A phenylalanine set between two prolines in a loop marked one end of the binding site on the target, a DUF3509 domain-containing protein from Pseudomonadaceae. A neighbouring helix supplied most of the remaining surface. All structures and affinity changes described here came from structure prediction, and none was measured.

Target sequence: MTTPITRNTAMRLASEAFVPYGCKVRSHEADDSFSLTVHDLQGQVVLSIENIQSTQYANPLRLAGVIGQARADLQRQGRNLDPWAMPFIPDPEVLPEAPPVY

Starting minibinder, 94 residues: HSLREAFFDVLDALAAEHPGYAEYLEQLREAIDDIFEQWDEDSDFVKAAIGAFRNQLEQLRQRVGPSGRPELWARIRELAKELEEIFEEDMARQ

Here is the predicted structure of the unmutated complex.
């Protein structure tokens, strides 16, 4: 069974997309959005994206586009990022288990 | 765009073959529309979205295996490659 990307799953995915830089994510439950900031090794904010809404994060390719745009911005600043790819979304946290044996 | 229609035809066929992933494949269909809508407005988004589309399809193929109609996977891989080539040619003109 497949599900749309939840806000919490999208936040986890985004927090992992900017290694080796630190990334802090913050949820906004009132409008079902989240924000992120990326920090350098000195703790300075080098990127901030506000108000990533469900219309942007629930689709895995749209979320990948938002993250990829942010990564390109950092790379244009001359920053080196570890390779990143959007994981297989239908099972981002829990793998399906085999049916029980009777 | 005839390329857009070709993508939709193959994604619809894959959804019929793999009904457990039909909702996921519909999300990929919507992302193809986004790629064409953002084509001239956000080249970083489009590049990332094409790459993610290819990656997600390959991971889905690996998960479901080679059963059914393997020509659908070859076809959509070729379409995605053609899309990327056209995009990169378009960027080179700018």
């Amino acid at each position: 069974m497949t599900t749309p990307i939840t806000r919490n799953t999208a936040m986890r995915l985004a927090s992992e997309a900017f290694v080796p830089y630190g990334c802090k994510v913050r949820s906004h439950e009132a409008d079902d959005s989240f924000s992120l900031t990326v920090h350098d090794l000195q703790g300075q904010v080098v990127l901030s994206i506000e108000n990533i809404q469900s219309t942007q994060y629930a689709n895995p390719l749209r979320l990948a586009g938002v993250i990829g745009q942010a990564r390109a911005d950092l790379q244009r600043q001359g920053r080196n990022l570890d390779p990143w790819a959007m994981p297989f979304i239908p099972d981002p946290e829990v793998l399906p288990e085999a049916p029980p044996v009777y | 765009h005839s390329l857009r229609e070709a993508f939709f035809d193959v994604l619809d066929a894959l959804a019929a073959e793999h009904p457990g992933y039909a909702e996921y494949l519909e999300q990929l269909r919507e992302a193809i529309d986004d790629i064409f809508e953002q084509w001239d407005e956000d080249s970083d988004f489009v590049k990332a979205a094409i790459g993610a589309f290819r990656n997600q399809l390959e991971q889905l193929r690996q998960r479901v295996g080679p059963s059914g109609r393997p020509e659908l996977w070859a076809r959509i891989r070729e379409l995605a490659k053609e899309l990327e080539e056209i995009f990169e040619e378009d960027m080179a003109r700018q």

In the starting model, that phenylalanine, Phe88, was surrounded by binder residues Tyr21, Tyr24, Gln59, Leu60 and Arg63. Along the target helix, Leu61 met Leu28 and Ala31 of binder helix 2, while Gly65 lay beneath Phe45 and Ala48 of helix 3. Binder Asp34 and Asp44 formed salt bridges with target Arg62 and Arg76. Each variant was made from the current lead, initially this design.

The double substitution A31I/F45W decreased predicted affinity. Binder Ala31 had rested against target Leu61, and Phe45 against Arg62 and Gly65. Enlarging both may have crowded the helices, but the variant could not be placed reliably enough to tell.

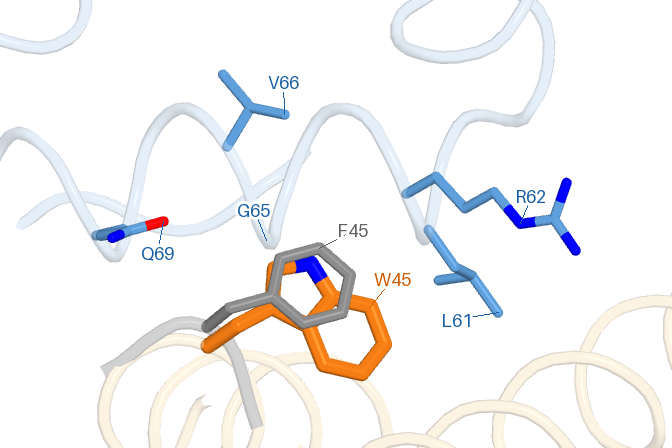
F45W near target Arg62, Gly65 and Val66, with the old side chain gray, the new one orange and target residues blue. Dashes in these pictures mark polar contacts in a single prediction; only those that persist from model to model count as bonds in the text.

With Q27N/D34G/D42A/R63M, predicted affinity was essentially unchanged, and the starting design was retained. The substituted positions gave up hydrogen bonds to target Asn59 and Gln69 and salt bridges to Arg62 and Asp91. New contacts may have compensated: binder Met63 reached Pro96 while still touching Phe88, and binder Glu30 hydrogen-bonded to Asn59.

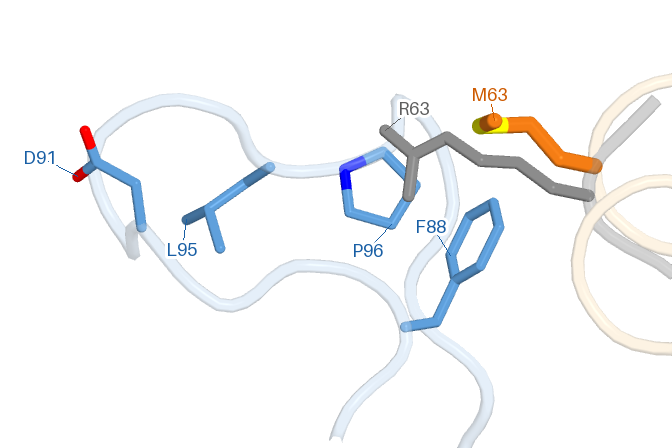
R63M beside target Phe88, Asp91 and Pro96.

Predicted affinity decreased for G20L/Y24F/D34Q/F45D, which had no dependable binding geometry. Placing a carboxylate where binder Phe45 had covered target Gly65 was plausibly costly, as was neutralizing the partner of target Arg62, but these effects could not be separated.

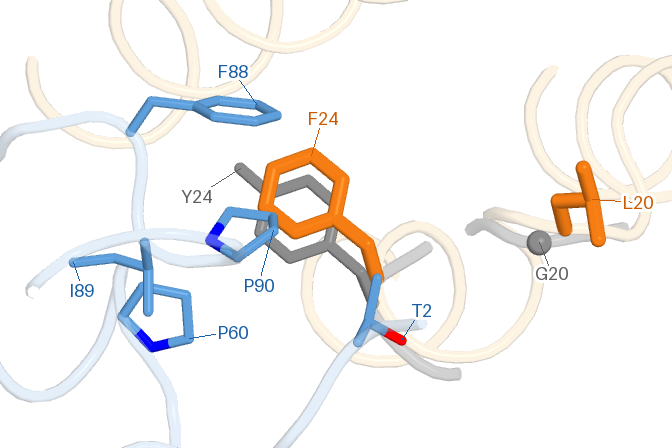
Y24F and G20L, overlaid on the earlier pose, near target Thr2, Phe88 and Pro90.

E23S/Q59V decreased predicted affinity and left the binder's placement uncertain. Binder Glu23 had only grazed target Thr2, whereas Gln59 had hydrogen-bonded to the backbone of Met86 and Phe88. A valine side chain cannot make those bonds and is poorly suited to a helix, either of which may have contributed.

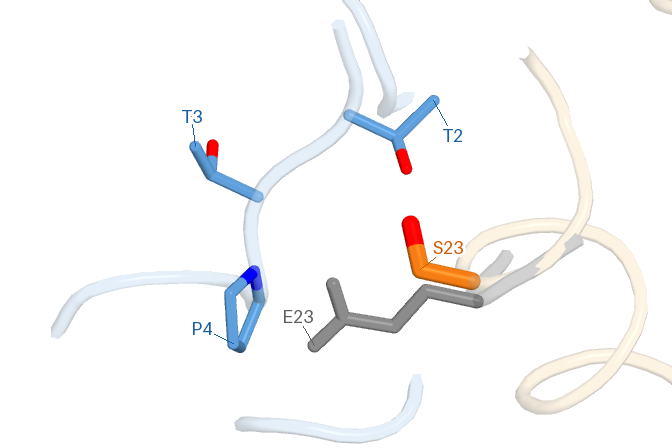
E23S, overlaid on the earlier pose, near target Thr2, Thr3 and Pro4.

The Y21S/Y24L variant increased predicted affinity and became the current lead. Both binder tyrosines had contacted target Phe88 and Pro90; Leu24 kept these contacts, while Ser21 made no lasting ones. Binder Gln56 now touched Phe88 and Glu30 bonded to target Asn59, although Arg63 lost its salt bridge. Smaller side chains may have let the target loop settle more comfortably.

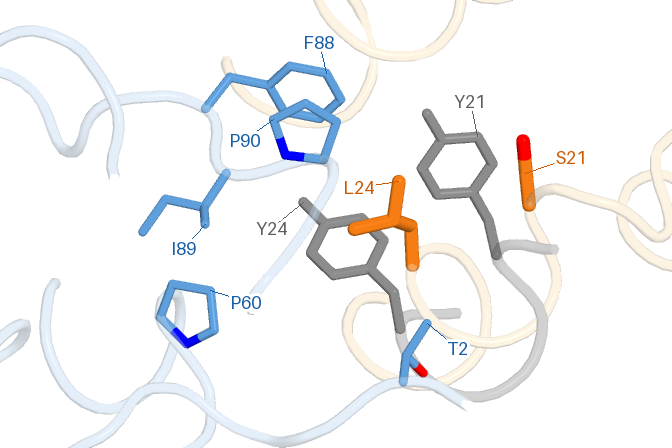
Y24L and Y21S with target Phe88, Ile89 and Pro90.

D42T/D44E/F45L produced a large decrease in predicted affinity. Binder Asp42 and Asp44 had both touched target Gln69, with Asp44 also pairing with Arg76, and Phe45 had covered Gly65. No reliable complex emerged, suggesting that this patch depended on side-chain shape even when charge at 44 and hydrophobicity at 45 were preserved.

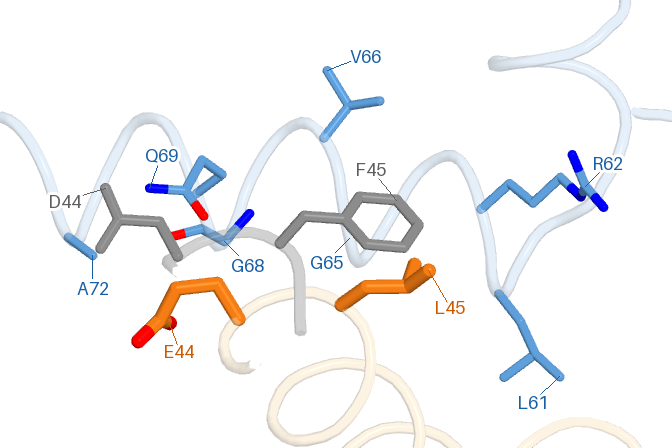
D44E and F45L near target Gly65, Gln69 and Ala72.

For E23I/Q27W/D42N, predicted affinity increased greatly, and all three substitutions were carried forward. Binder Trp27 kept the glutamine's contacts with target Asn59 and Pro60, extended to Ile5, Ile89 and Pro92, and hydrogen-bonded to Thr2. Binder Ile23 also met Pro92, and Asn42 bonded to Gln69. The indole appeared well suited to bridging the target's two terminal loops, but its contribution was not isolated.

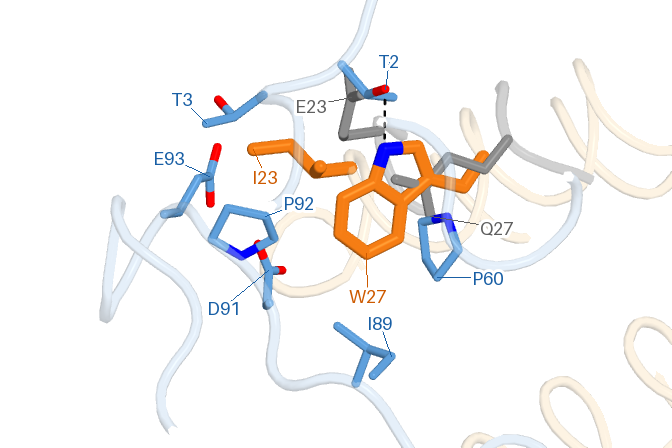
Q27W and E23I among target Thr2, Pro60, Ile89 and Pro92.

Introducing L28W/E30T/Q59M sharply decreased predicted affinity. Binder Trp28 and Met59 still contacted target Leu61 and Phe88, respectively, but Thr30 lost the hydrogen bond to Asn59. The neighbouring Trp27 also parted from target Ile5 and Ile89, perhaps because added bulk at 28 shifted helix 2.

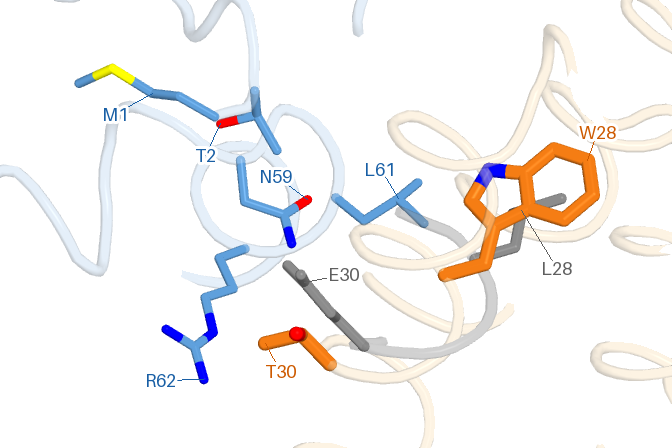
E30T and L28W facing target Asn59, Leu61 and Arg62.

Q59R/R63Y increased predicted affinity and was adopted. Both binder positions stayed against target Phe88, and Tyr63 additionally reached Pro90, although binder Gln56 lost a hydrogen bond to the Ile89 backbone. Aromatic rings pack well against proline, which offered a plausible explanation for the gain.

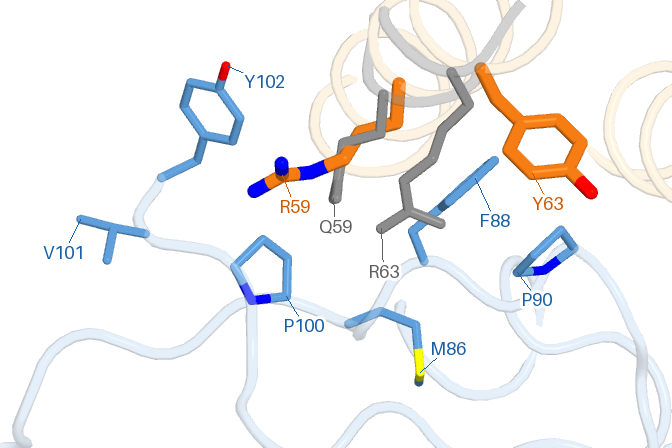
Q59R and R63Y around target Met86, Phe88 and Pro90.

The pair F45E/R59L decreased predicted affinity steeply, leaving no trustworthy model of the complex. Binder Phe45 had lain on target Gly65 and Val66, and Arg59 on Phe88. As with aspartate earlier, a carboxylate at 45 may have been costly to bury, though Leu59 could also have been responsible.

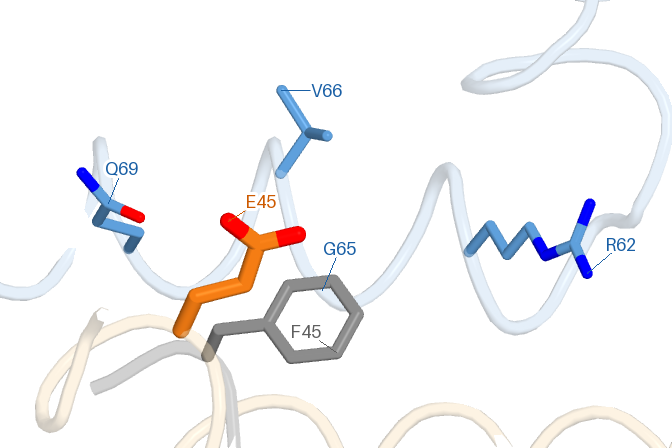
F45E near target Arg62, Gly65, Val66 and Gln69.

The reversions W27Q/R59Q left predicted affinity about level, so the current lead kept Trp27 and Arg59. Binder Gln27 held on to target Asn59 and Pro60 without reaching Thr2, Ile5 or Pro92, while Gln59 touched Phe88 and Tyr102. Unless the two changes offset each other, the tryptophan mattered less than its broad footprint implied, and the gain from Q59R/R63Y probably owed more to Tyr63.

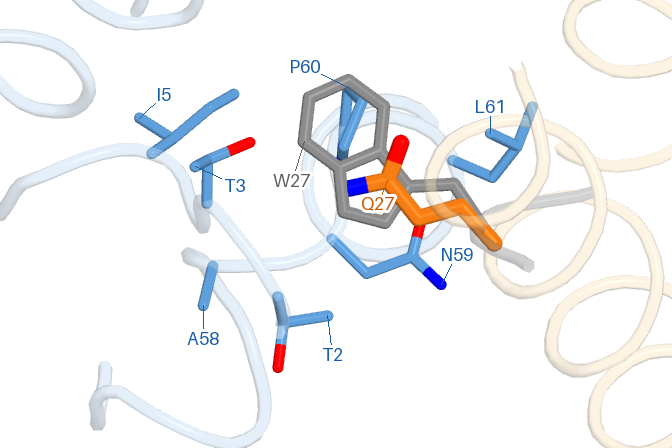
W27Q with target Thr2, Ile5, Asn59 and Pro60.

Predicted affinity increased with L24Q/E26L/F45R/E78A, which became the current lead. Binder Gln24 retained the leucine's contact with target Phe88 and added hydrogen bonds to the backbone of Ile89 and Pro90. Arg45 lay across target Gly65 and Gln69 and bonded to the target's Gln56. Both side chains thus combined packing with a polar tip, a likely source of the gain. Binder Leu26 still touched Thr2, and Ala78 had no persistent target contact.

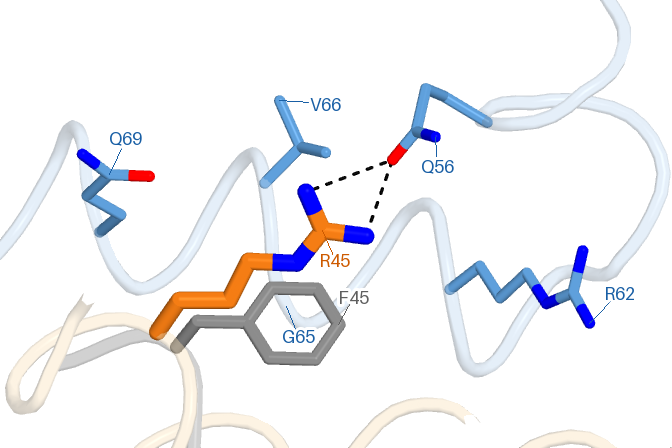
F45R beside target Gln56, Gly65 and Gln69.

R45K/A52D/Y63H brought a pronounced decrease in predicted affinity. Binder Lys45 kept the positive charge but lost target Gln56 and Gly65, and His63 held Phe88 without reaching Pro90. Asp52 placed a charge near nonpolar target Leu61 and Ala64, though it scarcely contacted them. Any of the three could have contributed.

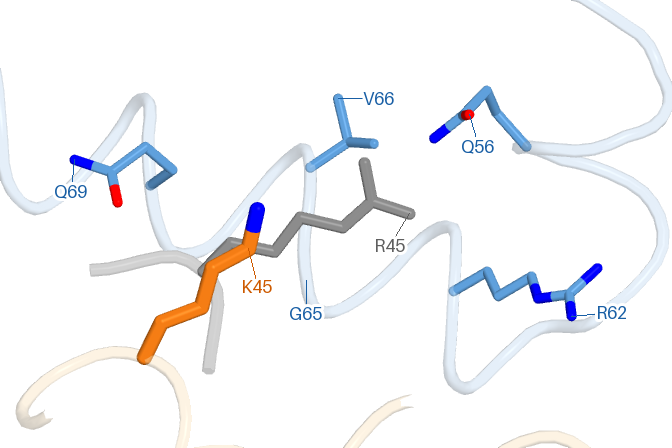
R45K beside target Gln56, Gly65 and Gln69.

In the L26T/W27N/R45T variant, predicted affinity decreased markedly, and the binding mode was unresolved. Because glutamine had been tolerated at binder position 27, loss of the indole alone seemed an insufficient explanation. Threonine at 45 was probably too short to replace the arginine's contacts, and all three new residues favor helices less than their predecessors.

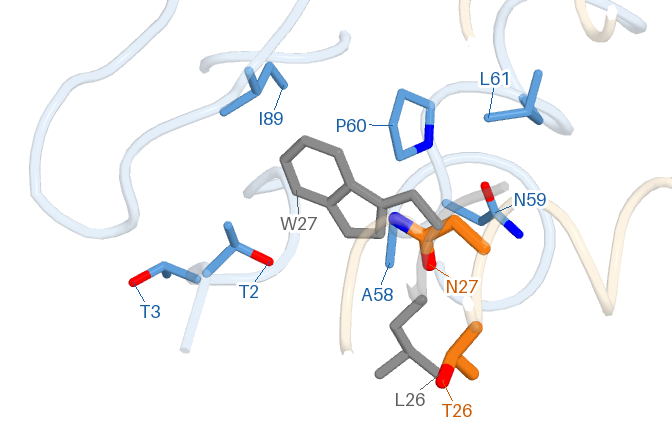
W27N and L26T near target Thr2, Asn59, Pro60 and Ile89.

The single substitution A49L increased predicted affinity and was kept. Binder Ala49 had hardly reached target Gly65, whereas leucine packed against it, presumably filling the hollow that glycine leaves on a helix surface. Nearby, binder Arg45 gained contact with target Val66 and a hydrogen bond to Gln69.

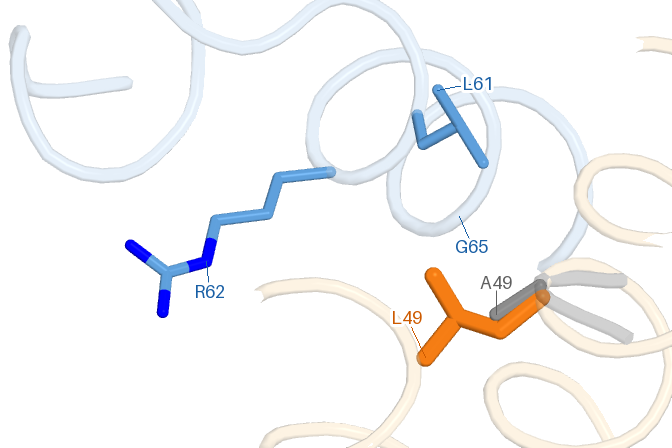
A49L opposite target Leu61, Arg62 and Gly65.

With D34N/A48M/F53L, predicted affinity decreased greatly. Binder Asn34 still touched target Arg62 but could not form the salt bridge, and Met48 contacted Gly68 but no longer Gly65. Position 53 only brushed Leu61 with either residue. Since an earlier variant had tolerated losing Asp34, crowding at 48 or altered packing within the binder at 53 seemed likelier causes.

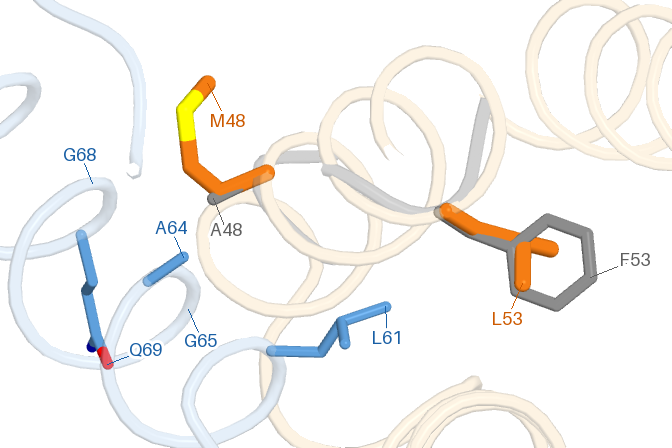
A48M and F53L opposite target Leu61, Gly65 and Gly68.

The best design overall was therefore the A49L variant, with a confidently modelled interface and a predicted affinity far above that of the start. It carried Y21S/E23I/Y24Q/E26L/Q27W/D42N/F45R/A49L/Q59R/R63Y/E78A.

Final sequence: HSLREAFFDVLDALAAEHPGSAIQLLWLREAIDDIFEQWDENSDRVKALIGAFRNQLERLRQYVGPSGRPELWARIRALAKELEEIFEEDMARQ

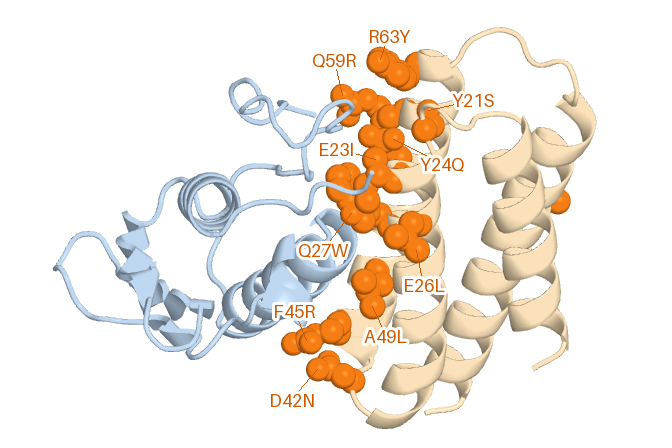
The final complex, with the target pale blue, the binder pale orange and side chains that differ from the start as orange spheres.

Taken together, the predictions favored a binder that enclosed target Phe88 and Pro90 while fitting closely over Gly65 and Gly68. At the loop, this meant an aromatic residue at binder position 63, packing from 59 and 60, and glutamines at 24 and 56 bonding to the target backbone. Along the helix, it meant alanine at 48, leucine at 49 (the only substitution tested alone) and, at 45, an arginine able both to pack and to hydrogen-bond. Binder Leu28 and Ala31 covered target Leu61, Asn42 bonded to Gln69, and acidic residues at 30, 34 and 44 paired with Arg62 and Arg76, while position 27 accepted tryptophan or glutamine. With the caveat that they were tested only in combination, the changes that the predictions disfavored were added bulk at 28, 31 or 48, and acidic residues, threonine, leucine, lysine or tryptophan at 45.